Side-chain swaps in a minibinder against a bacterial thiamine-phosphate synthase

The target is a bacterial secondary thiamine-phosphate synthase enzyme: MHVFIKHTSASLTINENADPSVRTDFESHFNHMVPEDQLYYTHTMEGSDDMPSHLKSSILGSSISIPITDGQLNLGTWQGIYLCEHRNRGGGRSVIVTIHGDDCRN

The starting design is an 85-residue minibinder: LPRRPFTVHAEVDFRLERDRPEVDIHLPPEVPVERFRARIERPPGGIFILPLLLGEAPARASDEGYERTVTRNPDGSTTVRVRQL

Modelled complex:
């Protein structure tokens, strides 16, 4: 299975889905790494969260690939798909899911 | 299930600004609707877990707390909407 997000201000990654503290720390860390309103930002007309969202999106990436085994996503016990929304008011988000297969097993 | 090669392209639209997030799954005409399921889990913050389930429906009611609506479009494609109740 291949997943692609059709946006420049939201991203896809795989990380732990079991403990909420991982997601909280993840968000806090990326906000610290890519702060708003830096003096070298010239793209400023779409709000203070827009240029950081583009940078975070490029760092985290726009696609993931997951093996399918016996009709199931072959993820590790703790792995979840993260759709990372980097904007405060990002609106709707579109994702393309591509599944390629050959034979079907019982 | 088909015993021949297949490729499926599904477009998935998230509406995250609502009190109850919605997902629309747009399937091409040749795709069996029963093979595609989605759940929406809205954790704290701006990160969502997107559990896409493939295959036949499980023996248990895995859609508890969700509304699932199937619409056949005029062009022969199908839209599956999943909304948290």
């Amino acid at each position: 299975m291949h997943v692609f997000i059709k946006h420049t201000s939201a991203s896809l990654t795989i990380n732990e889905n079991a403990d909420p503290s991982v997601r909280t720390d993840f968000e806090s860390h990326f906000n610290h790494m890519v702060p708003e309103d830096q003096l070298y930002y010239t793209h400023t007309m779409e709000g203070s969260d827009d240029m950081p969202s583009h940078l975070k999106s490029s760092i985290l990436g726009s696609s993931i690939s997951i093996p399918i085994t016996d009709g199931q996503l072959n993820l590790g016990t703790w792995q979840g798909i993260y759709l990372c929304e980097h904007r405060n008011r990002g609106g709707g988000r579109s994702v393309i899911v591509t599944i390629h297969g050959d034979d079907c097993r019982n | 299930l088909p015993r021949r090669p297949f490729t499926v392209h599904a477009e998935v639209d998230f509406r995250l600004e609502r009190d109850r997030p919605e997902v629309d799954i747009h399937l091409p005409p040749e795709v069996p609707v029963e093979r595609f399921r989605a759940r929406i889990e809205r954790p704290p913050g701006g990160i969502f877990i997107l559990p896409l389930l493939l295959g036949e429906a499980p023996a248990r009611a895995s859609d508890e707390g969700y509304e699932r609506t199937v619409t056949r479009n005029p062009d022969g494609s199908t839209t599956v909407r999943v909304r948290q109740l």

Every binding verdict here, like every structure, comes from computation rather than measurement.

The binder's first strand, from F6 to F14, pairs through backbone hydrogen bonds with the target between G101 and R93. Binder G46, F48 and L50 make a second pairing with target E85, L83 and I81. Nearby, binder P43 and I47 lean on the target helix carrying R23, F26 and E27, while L52 and L54 of the binder's sixth strand touch target V97 and I68. Each candidate adds swaps to the template, the best design so far.

1. F14D+P43Q+L52I is computed to be negative for binding against the starting template. The original F14 lies against target L83, R93 and V95, but the candidate cannot be placed reliably. A charge may suit that largely hydrophobic patch poorly, though the three swaps cannot be separated.

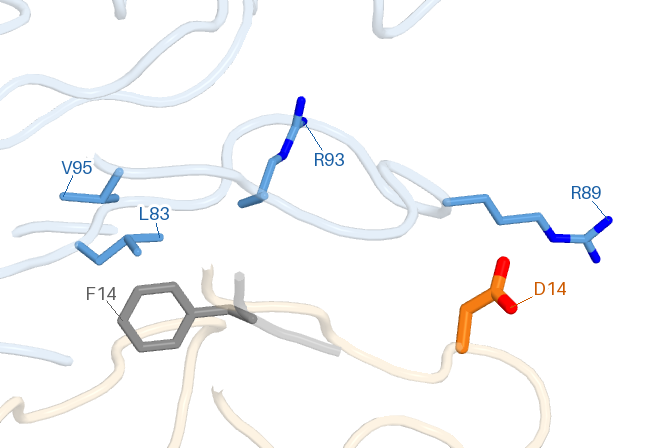
F14D laid onto the template's pose near target L83, R89, R93 and V95, with the old side chain gray, the new one orange and target residues blue. In every panel, a dashed line is a polar contact in that particular model; the text goes by what most predictions agree on, which may be fewer bonds.

2. The predicted consequence of F14N+L54W is weakened binding. N14 leaves the patch for target N88, and W54 trades target I68 for L73 and I99. The binder shifts and its first strand slips along the target, which may explain the loss.

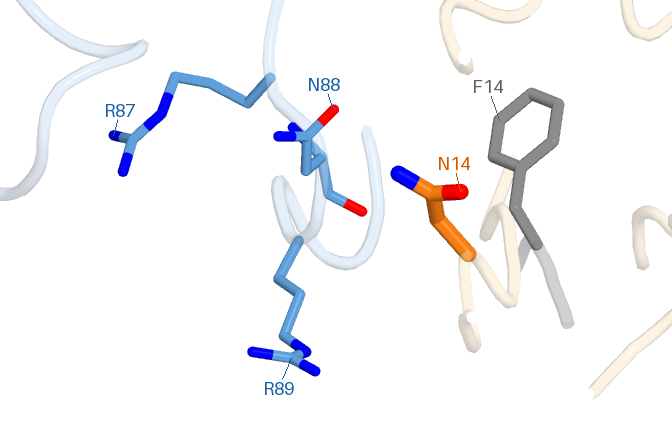
F14N near target R87, N88 and R89, with the old binder laid onto the new pose.

3. With F14K+L16H+I47H, the binder is expected to bind less avidly than the template. No dependable pose emerges. All three swaps replace hydrophobic side chains with polar ones, including loop residue L16, which grazes target L83 and E85, so lost nonpolar contact is a plausible cause.

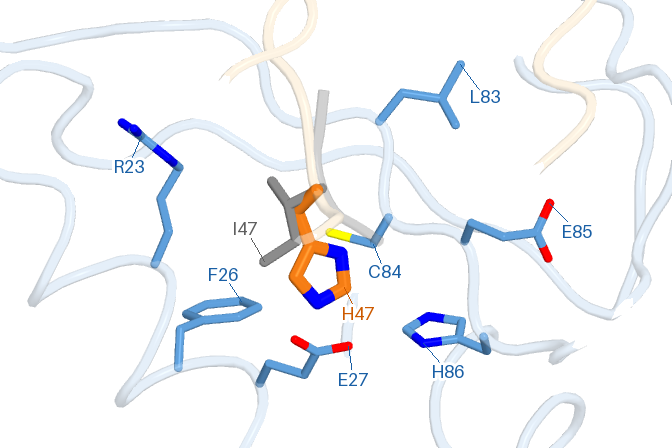
I47H laid onto the template's pose near target R23, F26, E27 and C84.

4. One would expect V8F+A10I+V12L to bind more tightly than the template. All three first-strand positions keep their backbone bonds, and the longer L12 now reaches the side chains of target V95 and V97. Binder L16 and L50 also settle against target L83. Fuller hydrophobic packing probably helps, and the trio enters the template.

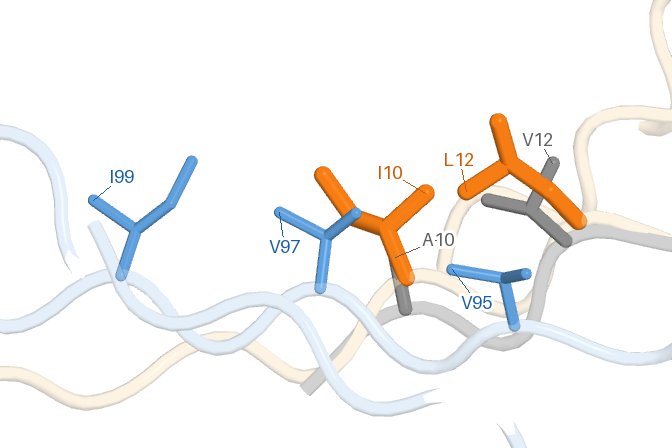
V12L and A10I beside target V95, V97 and I99.

5. If E11V+I49D+L54H is introduced, the predicted verdict is impairment. V11 still touches target I96, but fifth-strand D49 gives up target N17, R23 and Y82. H54 loses target I68, L73 and I99 and a backbone bond to target Q72. Either lost cluster could be responsible.

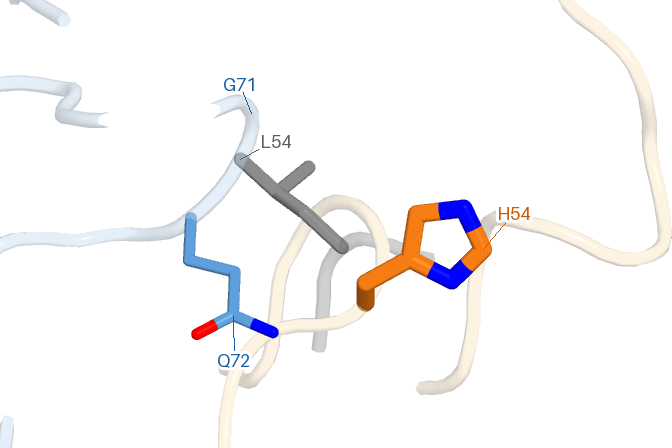
L54H near target G71 and Q72, with the old binder laid onto the new pose.

6. Computed against the template, E11F+F14R is strongly negative for binding. The replaced residues touch target I96 and the patch around target L83, and the candidate finds no convincing pose. A charge at binder position 14 is again a suspect.

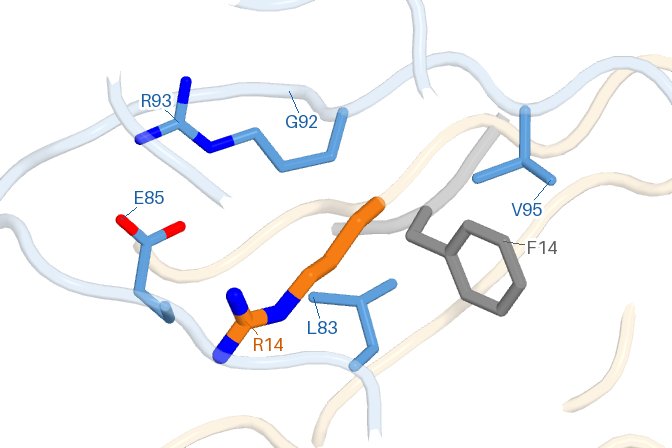
F14R laid onto the template's pose near target L83, E85, R93 and V95.

7. The modelled consequence of F14D+P43E is greatly weakened binding. The template's P43 only brushes target R23, and an acid there might pair with the arginine, but the placement is too uncertain to tell. The recurring feature is a polar replacement for F14.

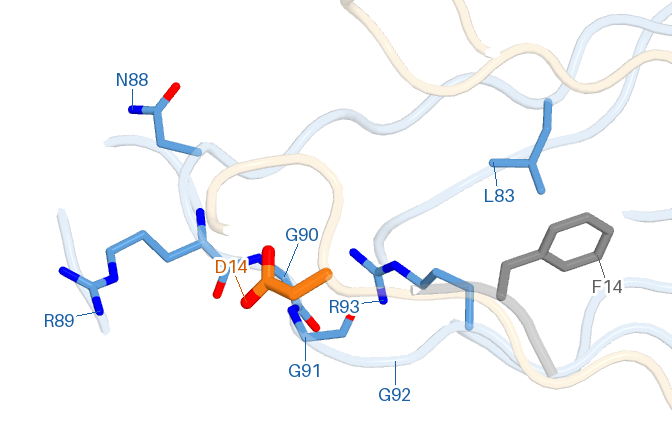
F14D laid onto the template's pose near target L83 and N88 through R93.

8. The binder with L52I+L53Y is predicted to bind far more avidly, and becomes the template. I52 keeps leucine's contacts with target M1 and I81 and adds target L73, while Y53, like L53, has no lasting partner. Binder F36 also regains target I99. These modest changes do not fully explain so large a gain.

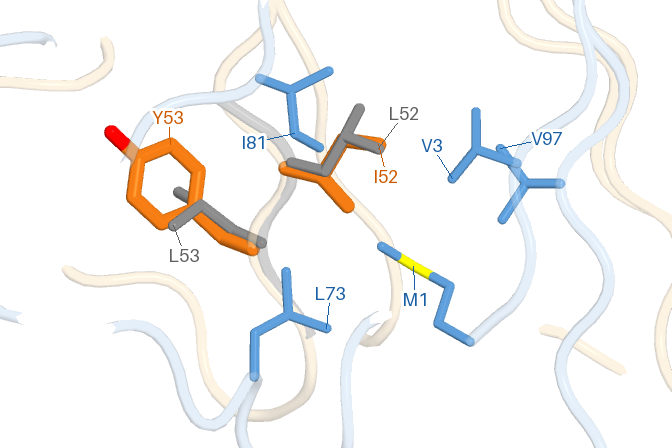
L52I and L53Y with target M1, V3, L73, I81 and V97.

9. One would expect R3Y+I10W to bind much more weakly than the template. Loop residue Y3 keeps target D102 but loses C104. W10 reaches target V97 and I99, while binder F36 loses both and L12 loses its packing against target V95. The bulky ring may be displacing its neighbours.

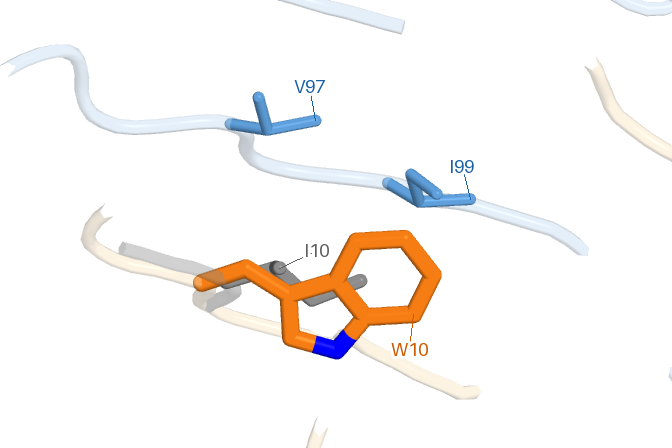
I10W beside target V97 and I99.

10. With P43S+P58A, the predicted verdict is improvement, and both swaps join the template. On the fourth strand, S43 rests against target R23 and hydrogen-bonds to it, as a proline side chain cannot. Binder P44 also gains target P20. Helical position 58 has no steady target contact before or after, so serine is the likelier, though unproven, contributor.

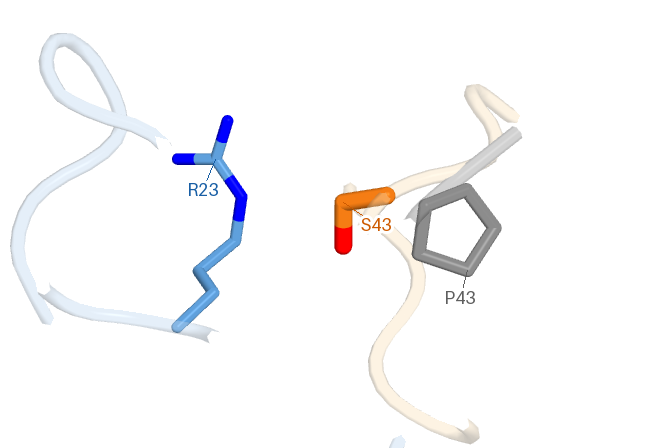
P43S beside target R23.

11. F48Y+I49V+L54I is computed to be about flat for binding, so the template stays. Y48 gains target E85, while the shorter V49 loses target Y82. I54 keeps target I68 and L73 but drops the backbone bond to target Q72. These conservative swaps seem to balance out.

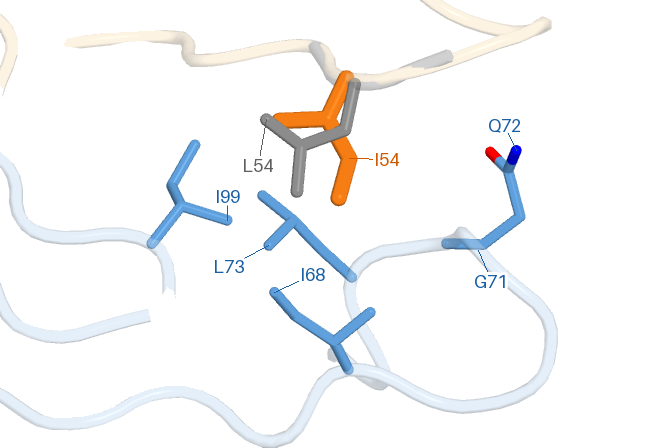
L54I among target I68, G71, Q72, L73 and I99.

12. The predicted consequence of I10V+F14A is roughly preserved binding. Both positions keep their backbone bonds, although A14 loses the ring's contacts with target L83, R93 and V95. The ring thus appears dispensable in this template, suggesting that earlier losses involving position 14 owe more to polarity than to size.

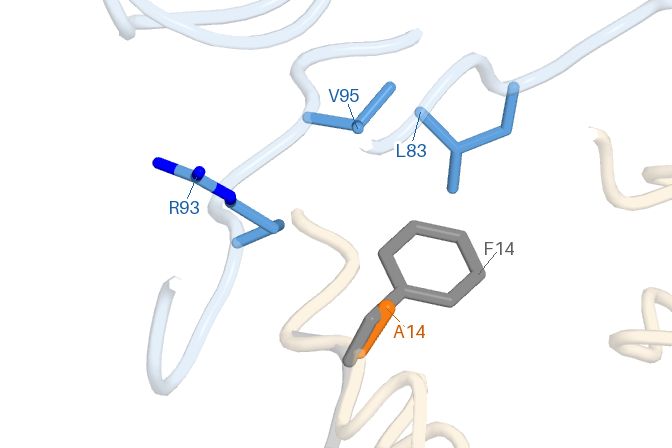
F14A beside target L83, R93 and V95.

13. With R3H+D13Y+I52L, the binder is expected to bind about as avidly as the template. H3 touches target D102 and C104, Y13 trades a hydrogen bond to target S94 for contact with G92, and L52 loses target L73. Either the other swaps compensate, or isoleucine alone does not account for candidate 8.

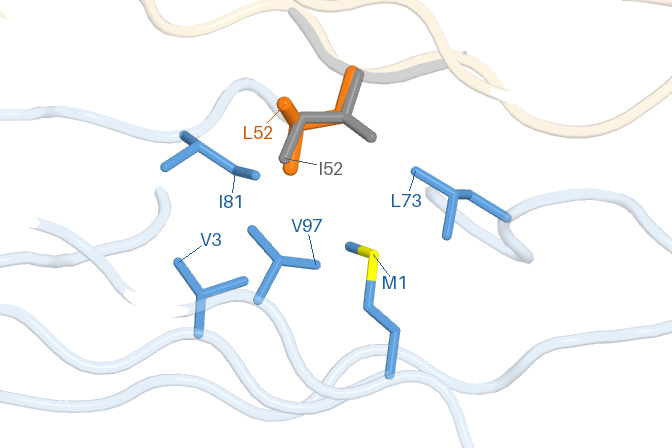
I52L among target M1, V3, L73, I81 and V97.

14. One would expect F6L+T7V+F14L to bind about as tightly as the template. L6 keeps only its backbone bond to target G101, and V7 loses the hydrogen bond to target H100. L14 retains phenylalanine's contacts, consistent with a patch that accepts various nonpolar side chains.

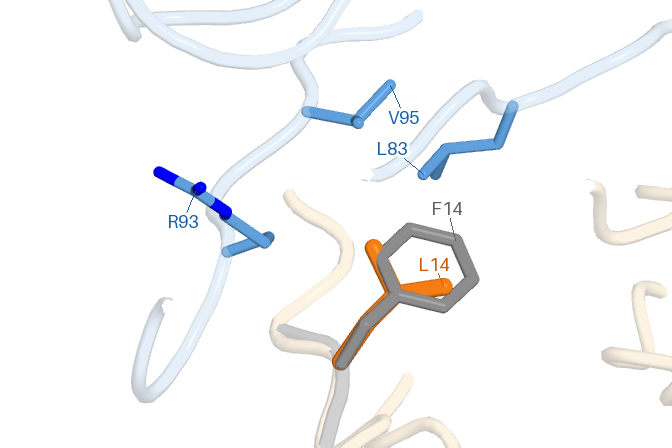
F14L beside target L83, R93 and V95.

15. If F8V+F48Y+I52V is introduced, the predicted verdict is little change. V8 and Y48 keep their backbone bonds, and V8 adds side-chain contact with target I99. V52 loses target I81 but holds M1 and L73, so a smaller aliphatic residue seems adequate.

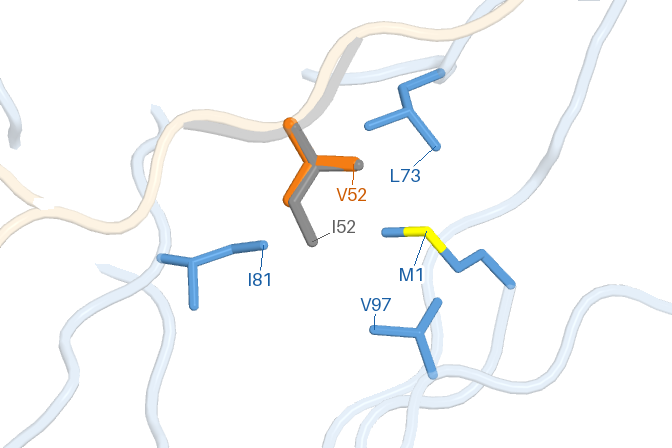
I52V among target M1, L73, I81 and V97.

16. Computed against the template, R3N+F6W+F8D is essentially flat for binding. N3 touches target D102, W6 spreads over target I99 to G101 and hydrogen-bonds to D103, and D8 forms a salt bridge with target R105. Binder L54 loses its bond to target Q72. The added contacts around the target's tail bring no evident net benefit.

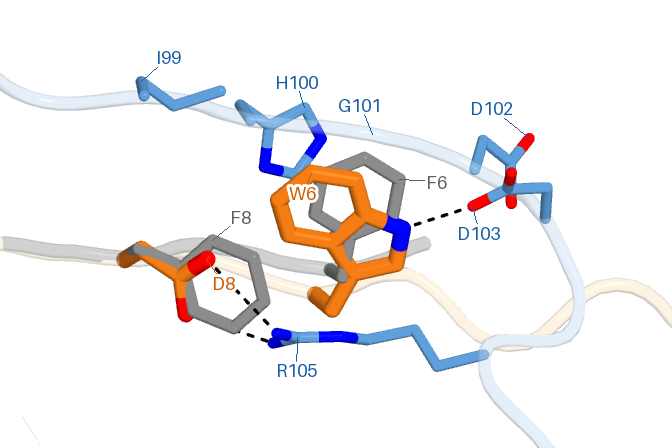
F6W and F8D beside target I99 through D103 and R105.

17. The modelled consequence of R3H+F8M is largely preserved binding. Where R3 only grazes target D103, H3 meets D102 and C104, and M8 adds packing against target I99. This end of the interface again appears permissive.

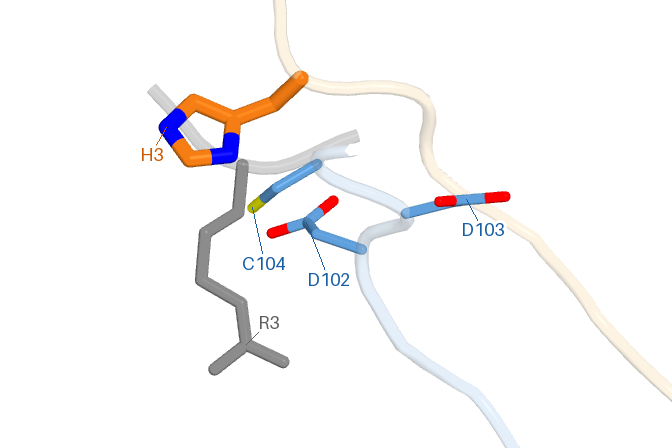
R3H beside target D102, D103 and C104.

18. The binder with F14L+I52R is predicted to bind far less avidly than the template. L14 keeps its contacts, as in candidate 14, but R52 loses target M1 and I81 and scarcely reaches L73. Binder P44 and G46 also lose contacts with the target helix. A long, charged side chain at a hydrophobic site is the likely cause.

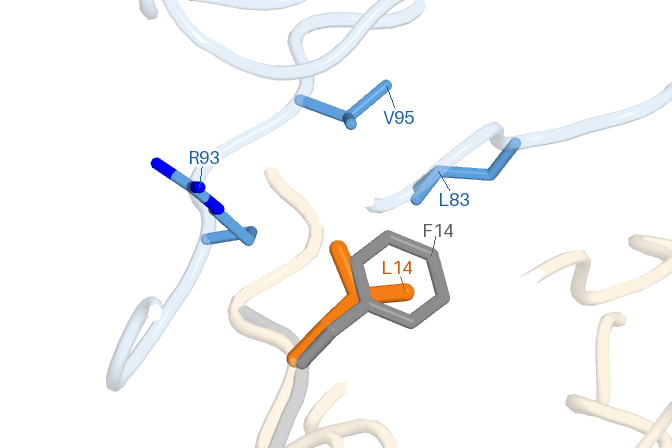
F14L with target L83, R93 and V95.

19. One would expect F6G+E11R to bind about as tightly as the template. G6 keeps the backbone bond to target G101 without the ring's packing, and R11 lies against target I96 as glutamate does. Neither that ring nor the sign of that charge seems decisive.

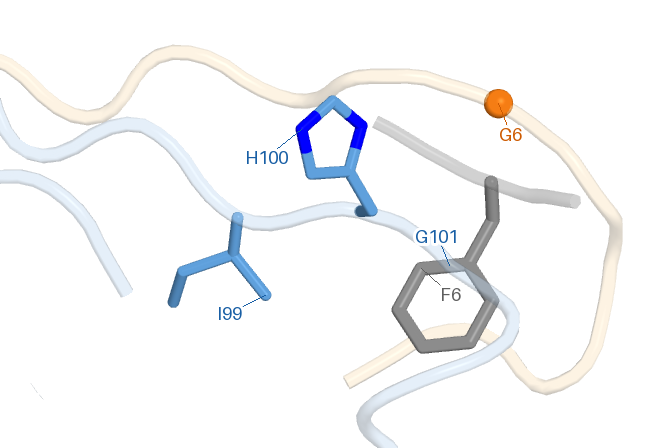
F6G beside target I99, H100 and G101.

The best design is candidate 10, which carries V8F+A10I+V12L+P43S+L52I+L53Y+P58A and is predicted to bind far better than the start: LPRRPFTFHIELDFRLERDRPEVDIHLPPEVPVERFRARIERSPGGIFILPIYLGEAAARASDEGYERTVTRNPDGSTTVRVRQL

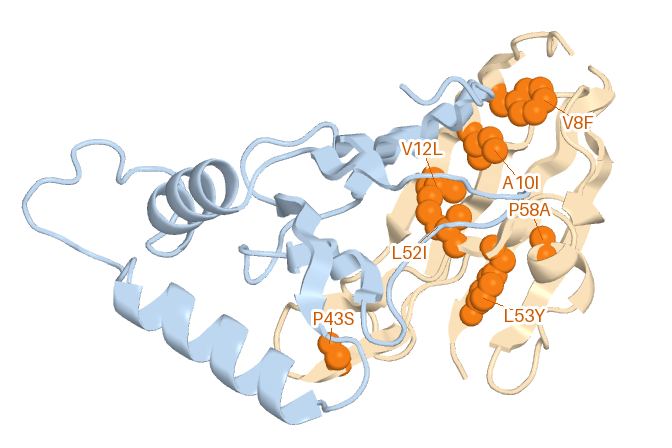
The final complex, with the target pale blue, the binder pale orange and side chains that differ from the start as orange spheres.

The predictions favor a binder that pairs its backbone with two target stretches, R93 to G101 and I81 to E85, and covers the adjoining hydrophobic surface. On the binder, that means isoleucine or valine at 10, leucine at 12, and a nonpolar residue at 14, where even alanine serves. They also favor aliphatic side chains at 47 and 49 near target Y82, at 52 near target M1 and I81, and at 54 near target I68 and L73. Serine at 43, facing target R23, and tyrosine at 53 both accompany predicted gains, though no swap is tested alone.

Binder positions 3, 6, 8 and 11 tolerate varied chemistry. The predictions argue against polar or charged residues at 14, 47, 49, 52 and 54, and against a side chain as bulky as tryptophan at 10.